# Fitting a minibinder to a Nocardia PE domain

The target is a PE domain-containing protein from Nocardia, possibly just one domain of it, and the starting design is an 88-residue helical minibinder. Structures and binding outcomes here all come from computation, not experiment.

Target sequence: MAQKVTIDYGQADIAAFKQGALSGHIKFDPDVVDDMVRVYDDLIDGLQKEIKSIEKITNVNNFGGFPSTQQLAEGFGRKADEYATVLKQFVVGATQLQEAYLIAGGKIKDAEAKNAQLIRIAGEGNPAQ

Starting design: QTLMDMVKDLVKKIAKASGIKPEEVEELFKNYSSEEAVEKVKEFFKNKKEKLKKKNDDEDDLIKVFLIPEAKFLANLLLHLKIFKENQ

Structure prediction before any mutation:
Amino acid sequence: MAQKVTIDYGQADIAAFKQGALSGHIKFDPDVVDDMVRVYDDLIDGLQKEIKSIEKITNVNNFGGFPSTQQLAEGFGRKADEYATVLKQFVVGATQLQEAYLIAGGKIKDAEAKNAQLIRIAGEGNPAQ
Amino acid sequence: QTLMDMVKDLVKKIAKASGIKPEEVEELFKNYSSEEAVEKVKEFFKNKKEKLKKKNDDEDDLIKVFLIPEAKFLANLLLHLKIFKENQ
């Protein structure tokens, strides 16, 4: 099933950043890279927690937040699903930015680990906890 | 620690790394609510890109390839966070 909502968070521009880093055109001090990766780790953690909170609300086994009327449940559930879908895209984008920074800092093994993380995120909502 | 606070801190770090004073970025967030703040951030980075493009190509490539992706990413994230919060 295709995504319900696809946003332009700058996918093409992030890819260009990664390509500049891969070609050696963009280089950063490894300490700067570590700091930026850490800040994006915190952002990803916050995004993942928000996604989990939204998924609990839309889960049929958790009736804590929804009235039983079909129109109200459909409208609220659809909005919540759209928001979670948007946040997941931002998780992907943040992880792609981390990968680009790691490449620019010469941390190729760490960048490969981030790429593996992207594959896991795209395949299933499998957060670190 | 809200996602909004995390994003604001990240914008400040990117601005500092880019030679933009964090106070200028903070002022943008103070003076505008939700959608206006995001549009002003987008315009701020777009105007910076155009000025730098008139300079040395090597410097333009660095800023174009590095600064613009992060600015677009964060501005769109802020927009969506504010839209969801206000439409609760």

The binder rests on two helices. Its helix 1 lays Leu3, Met6, Leu10, Lys13 and Ile14 along the target's Met36 to Glu50. Its helix 4 runs from Leu62, against target Ile26, to Phe84, against target Tyr83. Midway, binder Glu70 hydrogen-bonds to target Tyr40 and Tyr101, while binder Phe73 and Leu77 meet the hydrophobic surface around target Phe90.

Each trial changes the binder and is compared with the baseline, the best design so far.

## Trial 1

Changing valine 65 to lysine and proline 69 to serine is predicted to improve binding. Lys65 gives up valine's contacts with target Phe17 and Ile26 and lies against target Asp13, a suitable neighbour for a positive charge. Ser69 hydrogen-bonds to the backbone of target Tyr9 and Gly10, and removing proline probably eases helix 4. The binder also shifts and its Lys72 loses a salt bridge to target Asp13, so the credit is hard to assign. Both changes enter the baseline.

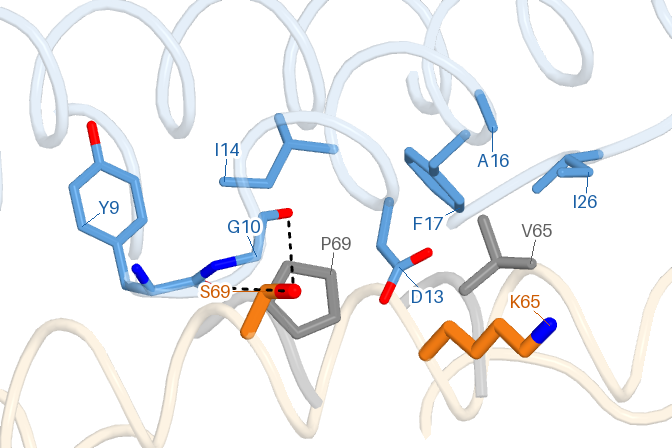
Proline 69 to serine and valine 65 to lysine near target Tyr9, Gly10 and Asp13, with old side chains gray, new ones orange and target residues blue. Dashes in these pictures mark polar contacts in a single prediction; the text counts only contacts that most of the models share.

## Trial 2

With alanine 17 to methionine, lysine 72 to leucine and histidine 80 to valine, computed binding goes up sharply. Val80 keeps histidine's contacts with target Val86 and Phe90 and trades Ile7 for Tyr83, plausibly a better match for this nonpolar patch. Leu72 touches target Tyr9 as lysine did, and Met17 makes no steady contact. Elsewhere, binder Lys49 gains a salt bridge to target Asp13. All three changes carry forward.

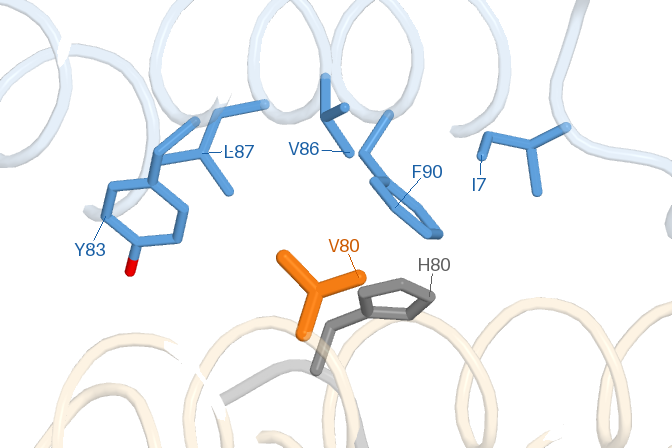
Histidine 80 to valine beside target Tyr83, Val86 and Phe90.

## Trial 3

Leucine 62 to methionine with glutamate 70 to lysine underperforms badly in silico. Lys70 touches only target Leu97, abandoning glutamate's hydrogen bonds to Tyr40 and Tyr101. A carboxylate is a natural acceptor for tyrosine hydroxyls, so this is the likelier cause, though Met62 also loses target Ala16. The baseline stands.

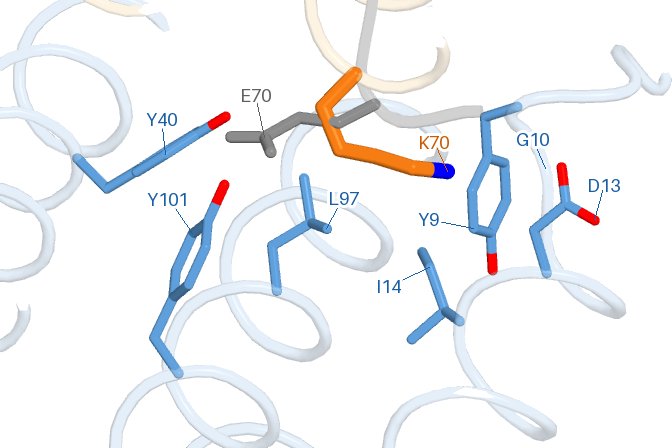
Glutamate 70 to lysine near target Tyr40, Leu97 and Tyr101.

## Trial 4

Predicted binding is weaker after lysine 42 to alanine, leucine 72 to phenylalanine and leucine 81 to proline. Phe72 leaves target Tyr9 and merely grazes Asp8. Pro81, like leucine, has little contact, but proline may distort helix 4. Binder position 42 makes no steady contact either way. None is kept.

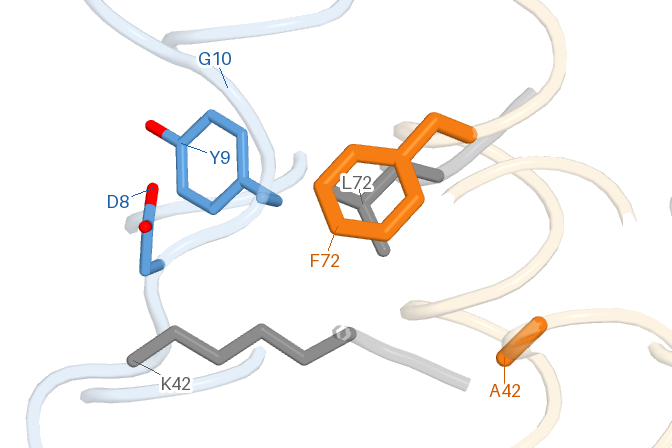
Leucine 72 to phenylalanine and lysine 42 to alanine, shown with target Asp8, Tyr9 and Gly10.

## Trial 5

Alanine 71 to leucine with leucine 72 to lysine is predicted to impair binding. Position 71 stays off the interface and Lys72 still meets target Tyr9, so the local contacts explain little. Indirect effects may matter: binder Lys49 loses its salt bridge to target Asp13, and binder Leu74 leaves target Tyr40. Both changes are dropped.

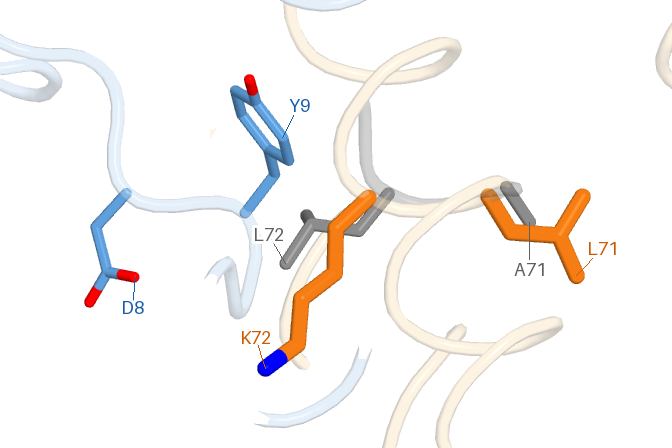
Leucine 72 to lysine and alanine 71 to leucine, shown with target Asp8 and Tyr9.

## Trial 6

Computed binding goes down steeply with glutamate 70 to lysine and phenylalanine 84 to leucine. This time Lys70 keeps the packing and the hydrogen bond to target Tyr101, but loses the bond to Tyr40. Leu84 adds target Glu50 and Ile54 to its Tyr83 contact. Lysine cannot accept hydrogen bonds as glutamate does, which may explain why touching the same residues is not enough. The baseline holds.

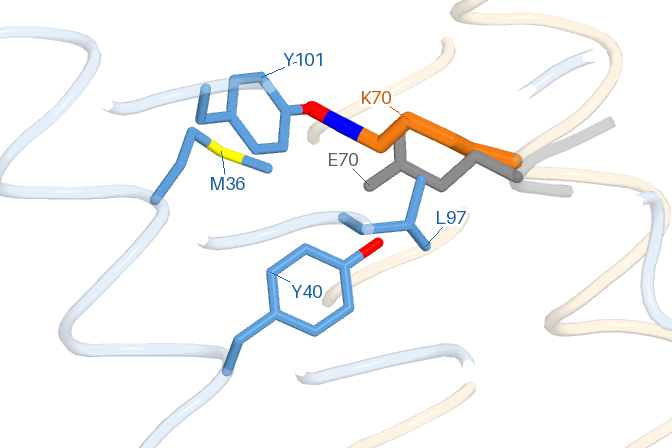
Glutamate 70 to lysine among target Met36, Tyr40, Leu97 and Tyr101.

## Trial 7

Together, leucine 3 to tyrosine, leucine 62 to phenylalanine and phenylalanine 73 to histidine are predicted to diminish binding greatly. His73 leaves the hydrophobic site formed by target Phe90, Gly93, Ala94 and Leu97 and hydrogen-bonds to the backbone of Asp8. Vacating that site is probably the main cost. Tyr3 trades target Leu47 for a hydrogen bond to Glu50, and Phe62 loses target Ala16. All are discarded.

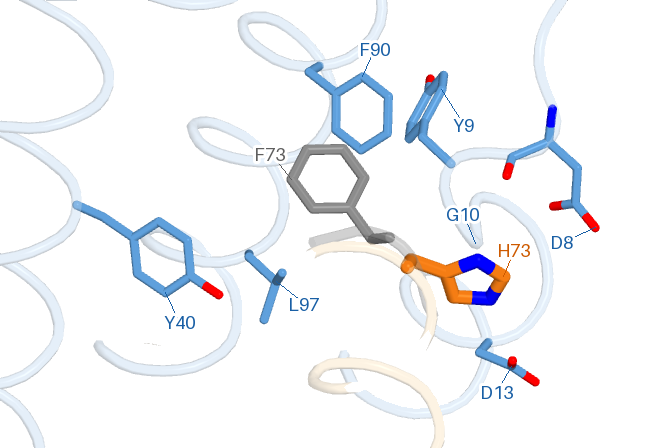
Phenylalanine 73 to histidine with target Asp8, Tyr9, Phe90 and Leu97.

## Trial 8

Leucine 3 to isoleucine, isoleucine 63 to valine and phenylalanine 66 to leucine leave predicted binding about the same. Ile3 keeps target Gly46 and Leu47 and adds Glu50, while Val63 keeps target Ile26 and Phe28. Leu66 retains target Phe17 but exchanges Ile14, Leu97, Ala100 and Tyr101 for Ala16 and Ile26. One hydrophobic arrangement seems to substitute for another, and the baseline stays.

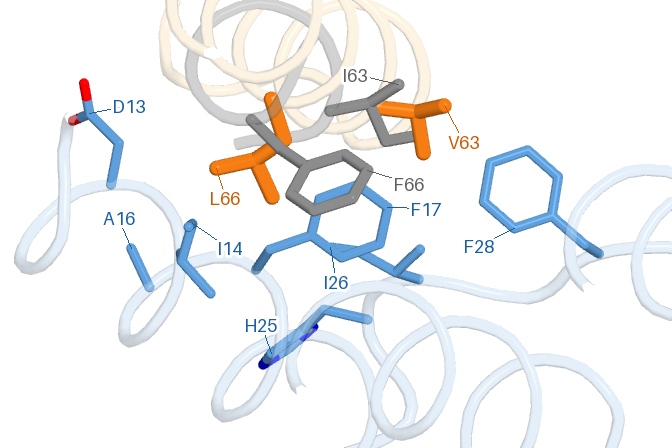
Phenylalanine 66 to leucine and isoleucine 63 to valine near target Phe17, Ile26 and Phe28.

## Trial 9

The combination of serine 69 to tyrosine, phenylalanine 73 to valine and leucine 77 to tryptophan underperforms in silico. Val73 touches only target Gly10. Trp77 takes over much of phenylalanine's site, against target Tyr9, Phe90, Gly93 and Ala94, but leaves Leu43 and Leu47, so the compensation looks partial. Tyr69 trades serine's hydrogen bond to the target Tyr9 backbone for contact with Asp13. Nothing carries forward.

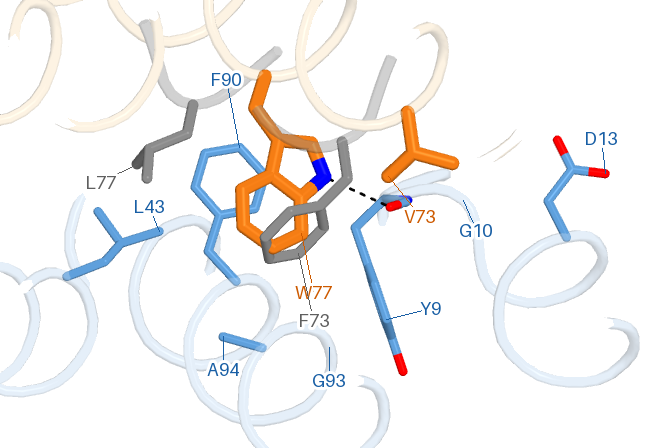
Leucine 77 to tryptophan and phenylalanine 73 to valine near target Tyr9, Leu43 and Phe90.

## Trial 10

Predicted binding is stronger with lysine 13 to leucine, isoleucine 14 to serine and asparagine 76 to glutamine. Gln76 stays against target Phe90 and hydrogen-bonds to the backbone of Asp8, presumably helped by its extra methylene. Leu13 only brushes target Met36, as lysine did, and Ser14 gives up contact with that residue. The new bond is a plausible source of the gain, though it is not isolated. All three join the baseline.

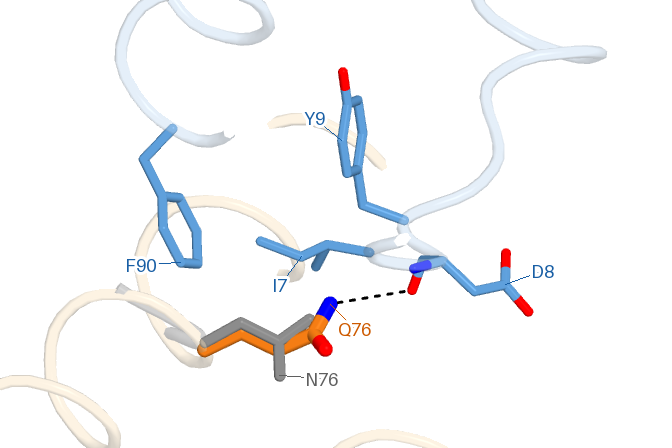
Asparagine 76 to glutamine beside target Asp8 and Phe90.

## Trial 11

Lysine 49 to isoleucine, leucine 74 to methionine and leucine 77 to alanine are predicted to impair binding severely. Ala77 still touches target Phe90 but falls short of Leu43 and Leu47, probably leaving a gap. Ile49 cannot form the salt bridge to target Asp13, and Met74 loses leucine's faint contacts with target Tyr40 and Leu43. The baseline is unchanged.

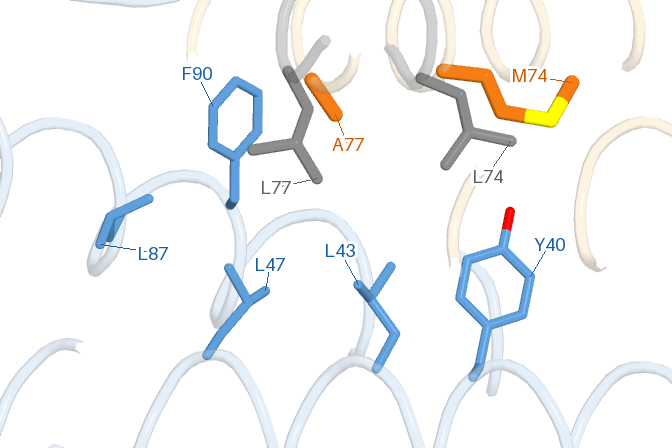
Leucine 77 to alanine and leucine 74 to methionine near target Leu43, Leu47 and Phe90.

## Trial 12

With glutamate 59 to aspartate, isoleucine 63 to phenylalanine and glutamate 70 to valine, computed binding goes down. Val70 touches target Leu97 but offers nothing to the hydroxyls of Tyr40 and Tyr101. Phe63 keeps target Phe28 while losing Phe17 and Ile26, and the shorter Asp59 hardly reaches target His25. Any of these losses could contribute, and none of the changes is kept.

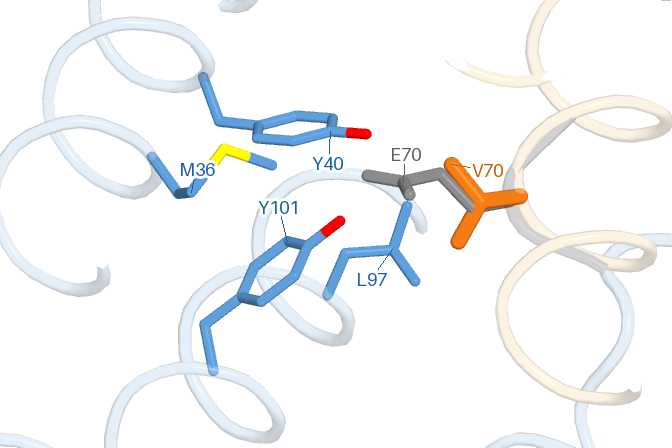
Glutamate 70 to valine with target Tyr40, Leu97 and Tyr101.

## Trial 13

Predicted binding is much weaker after leucine 62 to isoleucine, leucine 77 to alanine and leucine 81 to alanine. Ile62 adds target Phe17 to its contacts, but Ala77 again loses target Leu43 and Leu47, and Ala81 leaves target Tyr83. Binder helix 1 also sheds contacts, suggesting that these leucines help seat both helices. The baseline remains.

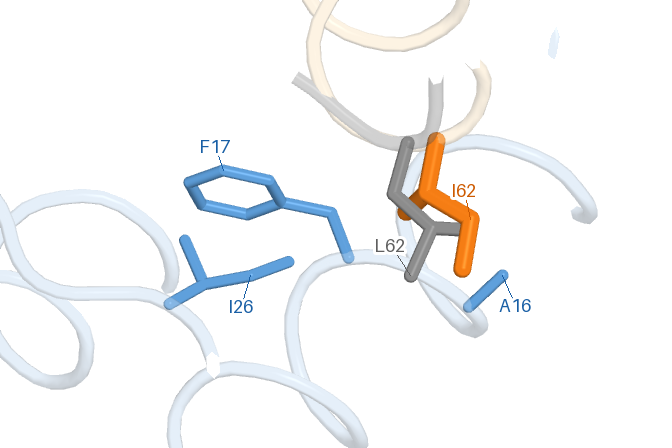
Leucine 62 to isoleucine against target Ala16, Phe17 and Ile26.

## Trial 14

Serine 18 to alanine, glutamine 76 to isoleucine and phenylalanine 84 to histidine make little difference to computed binding. Ile76 keeps target Phe90 and swaps the Asp8 backbone bond for contact with Ile7, so nonpolar packing may replace that bond. His84 meets target Tyr83 as phenylalanine did, and position 18 stays off the interface. The changes are not adopted.

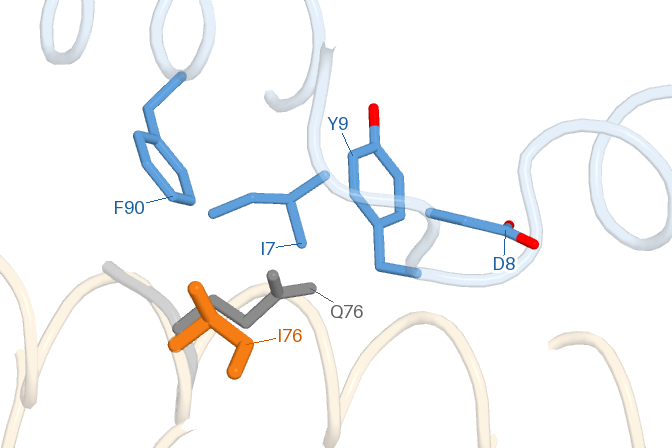
Glutamine 76 to isoleucine beside target Ile7, Asp8 and Phe90.

## Trial 15

Leucine 72 to asparagine, leucine 77 to methionine and phenylalanine 84 to leucine are predicted to diminish binding substantially. The local contacts hardly explain it: Asn72 keeps target Tyr9, Met77 keeps target Leu43, Leu47 and Phe90, and Leu84 adds target Glu50 to Tyr83. Helix 1 may be reseated, since binder Leu3 loses target Leu47 and Glu50. The baseline stands.

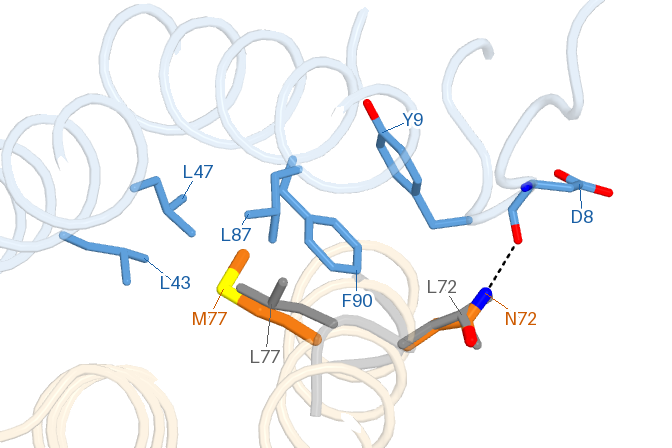
Leucine 77 to methionine and leucine 72 to asparagine with target Tyr9, Leu43, Leu47 and Phe90.

## Trial 16

Computed binding goes down markedly with glutamate 70 to leucine and phenylalanine 73 to isoleucine. Leu70 lies against target Tyr40 and Leu97 but forfeits the tyrosine hydrogen bonds. Ile73 keeps target Tyr9 and Phe90, turning toward Gly10 and Ile14 and away from Gly93, Ala94 and Leu97. Hydrophobicity alone seems insufficient for this pair of sites, and both changes are dropped.

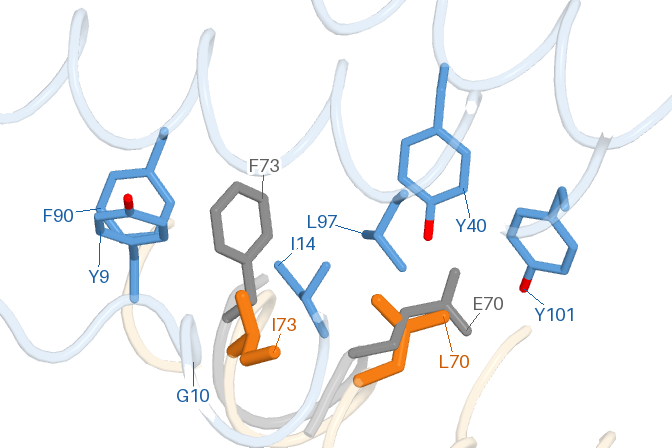
Phenylalanine 73 to isoleucine and glutamate 70 to leucine near target Tyr9, Tyr40, Phe90 and Tyr101.

## Trial 17

A design with glutamate 59 to leucine, phenylalanine 66 to tyrosine and phenylalanine 84 to threonine underperforms in silico. Tyr66 hydrogen-bonds to the backbone of target Ala16 and leaves Leu97, Ala100 and Tyr101. Leucine moved similarly in trial 8 with no net cost, so the accompanying loss of target Ile26 contact by both binder Leu62 and Ile63 may matter more. Leu59 scarcely meets target His25, and Thr84 keeps target Tyr83. None is kept.

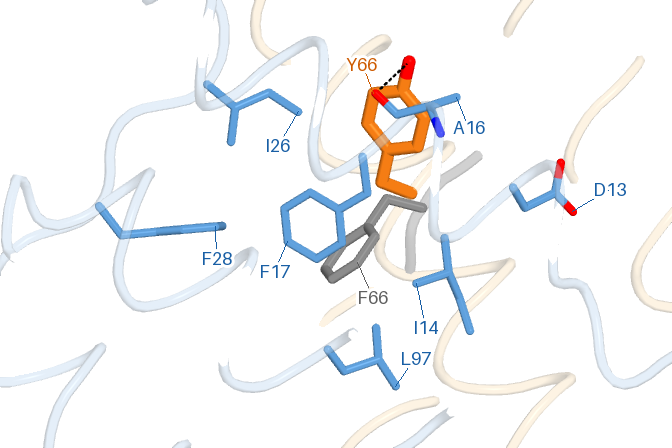
Phenylalanine 66 to tyrosine with target Ala16, Phe17, Ile26 and Leu97.

## What this target wants

The best design is the baseline from trial 10, which also carries the changes of trials 1 and 2. Its predicted binding is far stronger than the starting design's, and its interface is modelled with confidence.

Final design: QTLMDMVKDLVKLSAKMSGIKPEEVEELFKNYSSEEAVEKVKEFFKNKKEKLKKKNDDEDDLIKKFLISEALFLAQLLLVLKIFKENQ

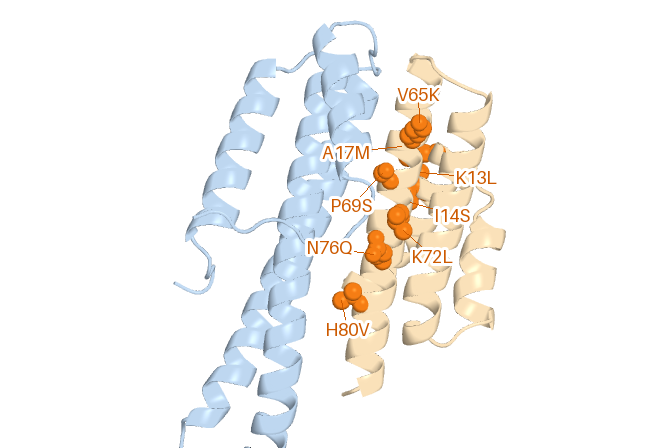
The final complex, with the target pale blue, the binder pale orange and side chains that differ from the start as orange spheres.

Changes always came in groups, so each preference is an inference. The predictions most consistently favor three residues on binder helix 4: Glu70 to hydrogen-bond with target Tyr40 and Tyr101, Phe73 to lie over target Gly93 and Ala94 beside Phe90, and Leu77 to span target Leu43, Leu47 and Phe90. Every design replacing any of them underperforms in silico.

Around this core, they favor nonpolar residues: binder Leu72 on target Tyr9, Val80 by target Val86, Leu62, Ile63 and Phe66 around target Phe17 and Ile26, and Leu3, Met6 and Leu10 along target Val39 to Glu50. The target's Asp8 to Asp13 stretch suits polar partners, with binder Ser69 and Gln76 bonding to its backbone and Lys49 and Lys65 at Asp13. Similar hydrophobic residues appear tolerated at binder positions 3, 63 and 66, as do isoleucine at 76 and histidine at 84.

The predictions argue against lysine or a nonpolar residue at binder position 70, a smaller or polar residue at 73, alanine at 77, and proline within helix 4.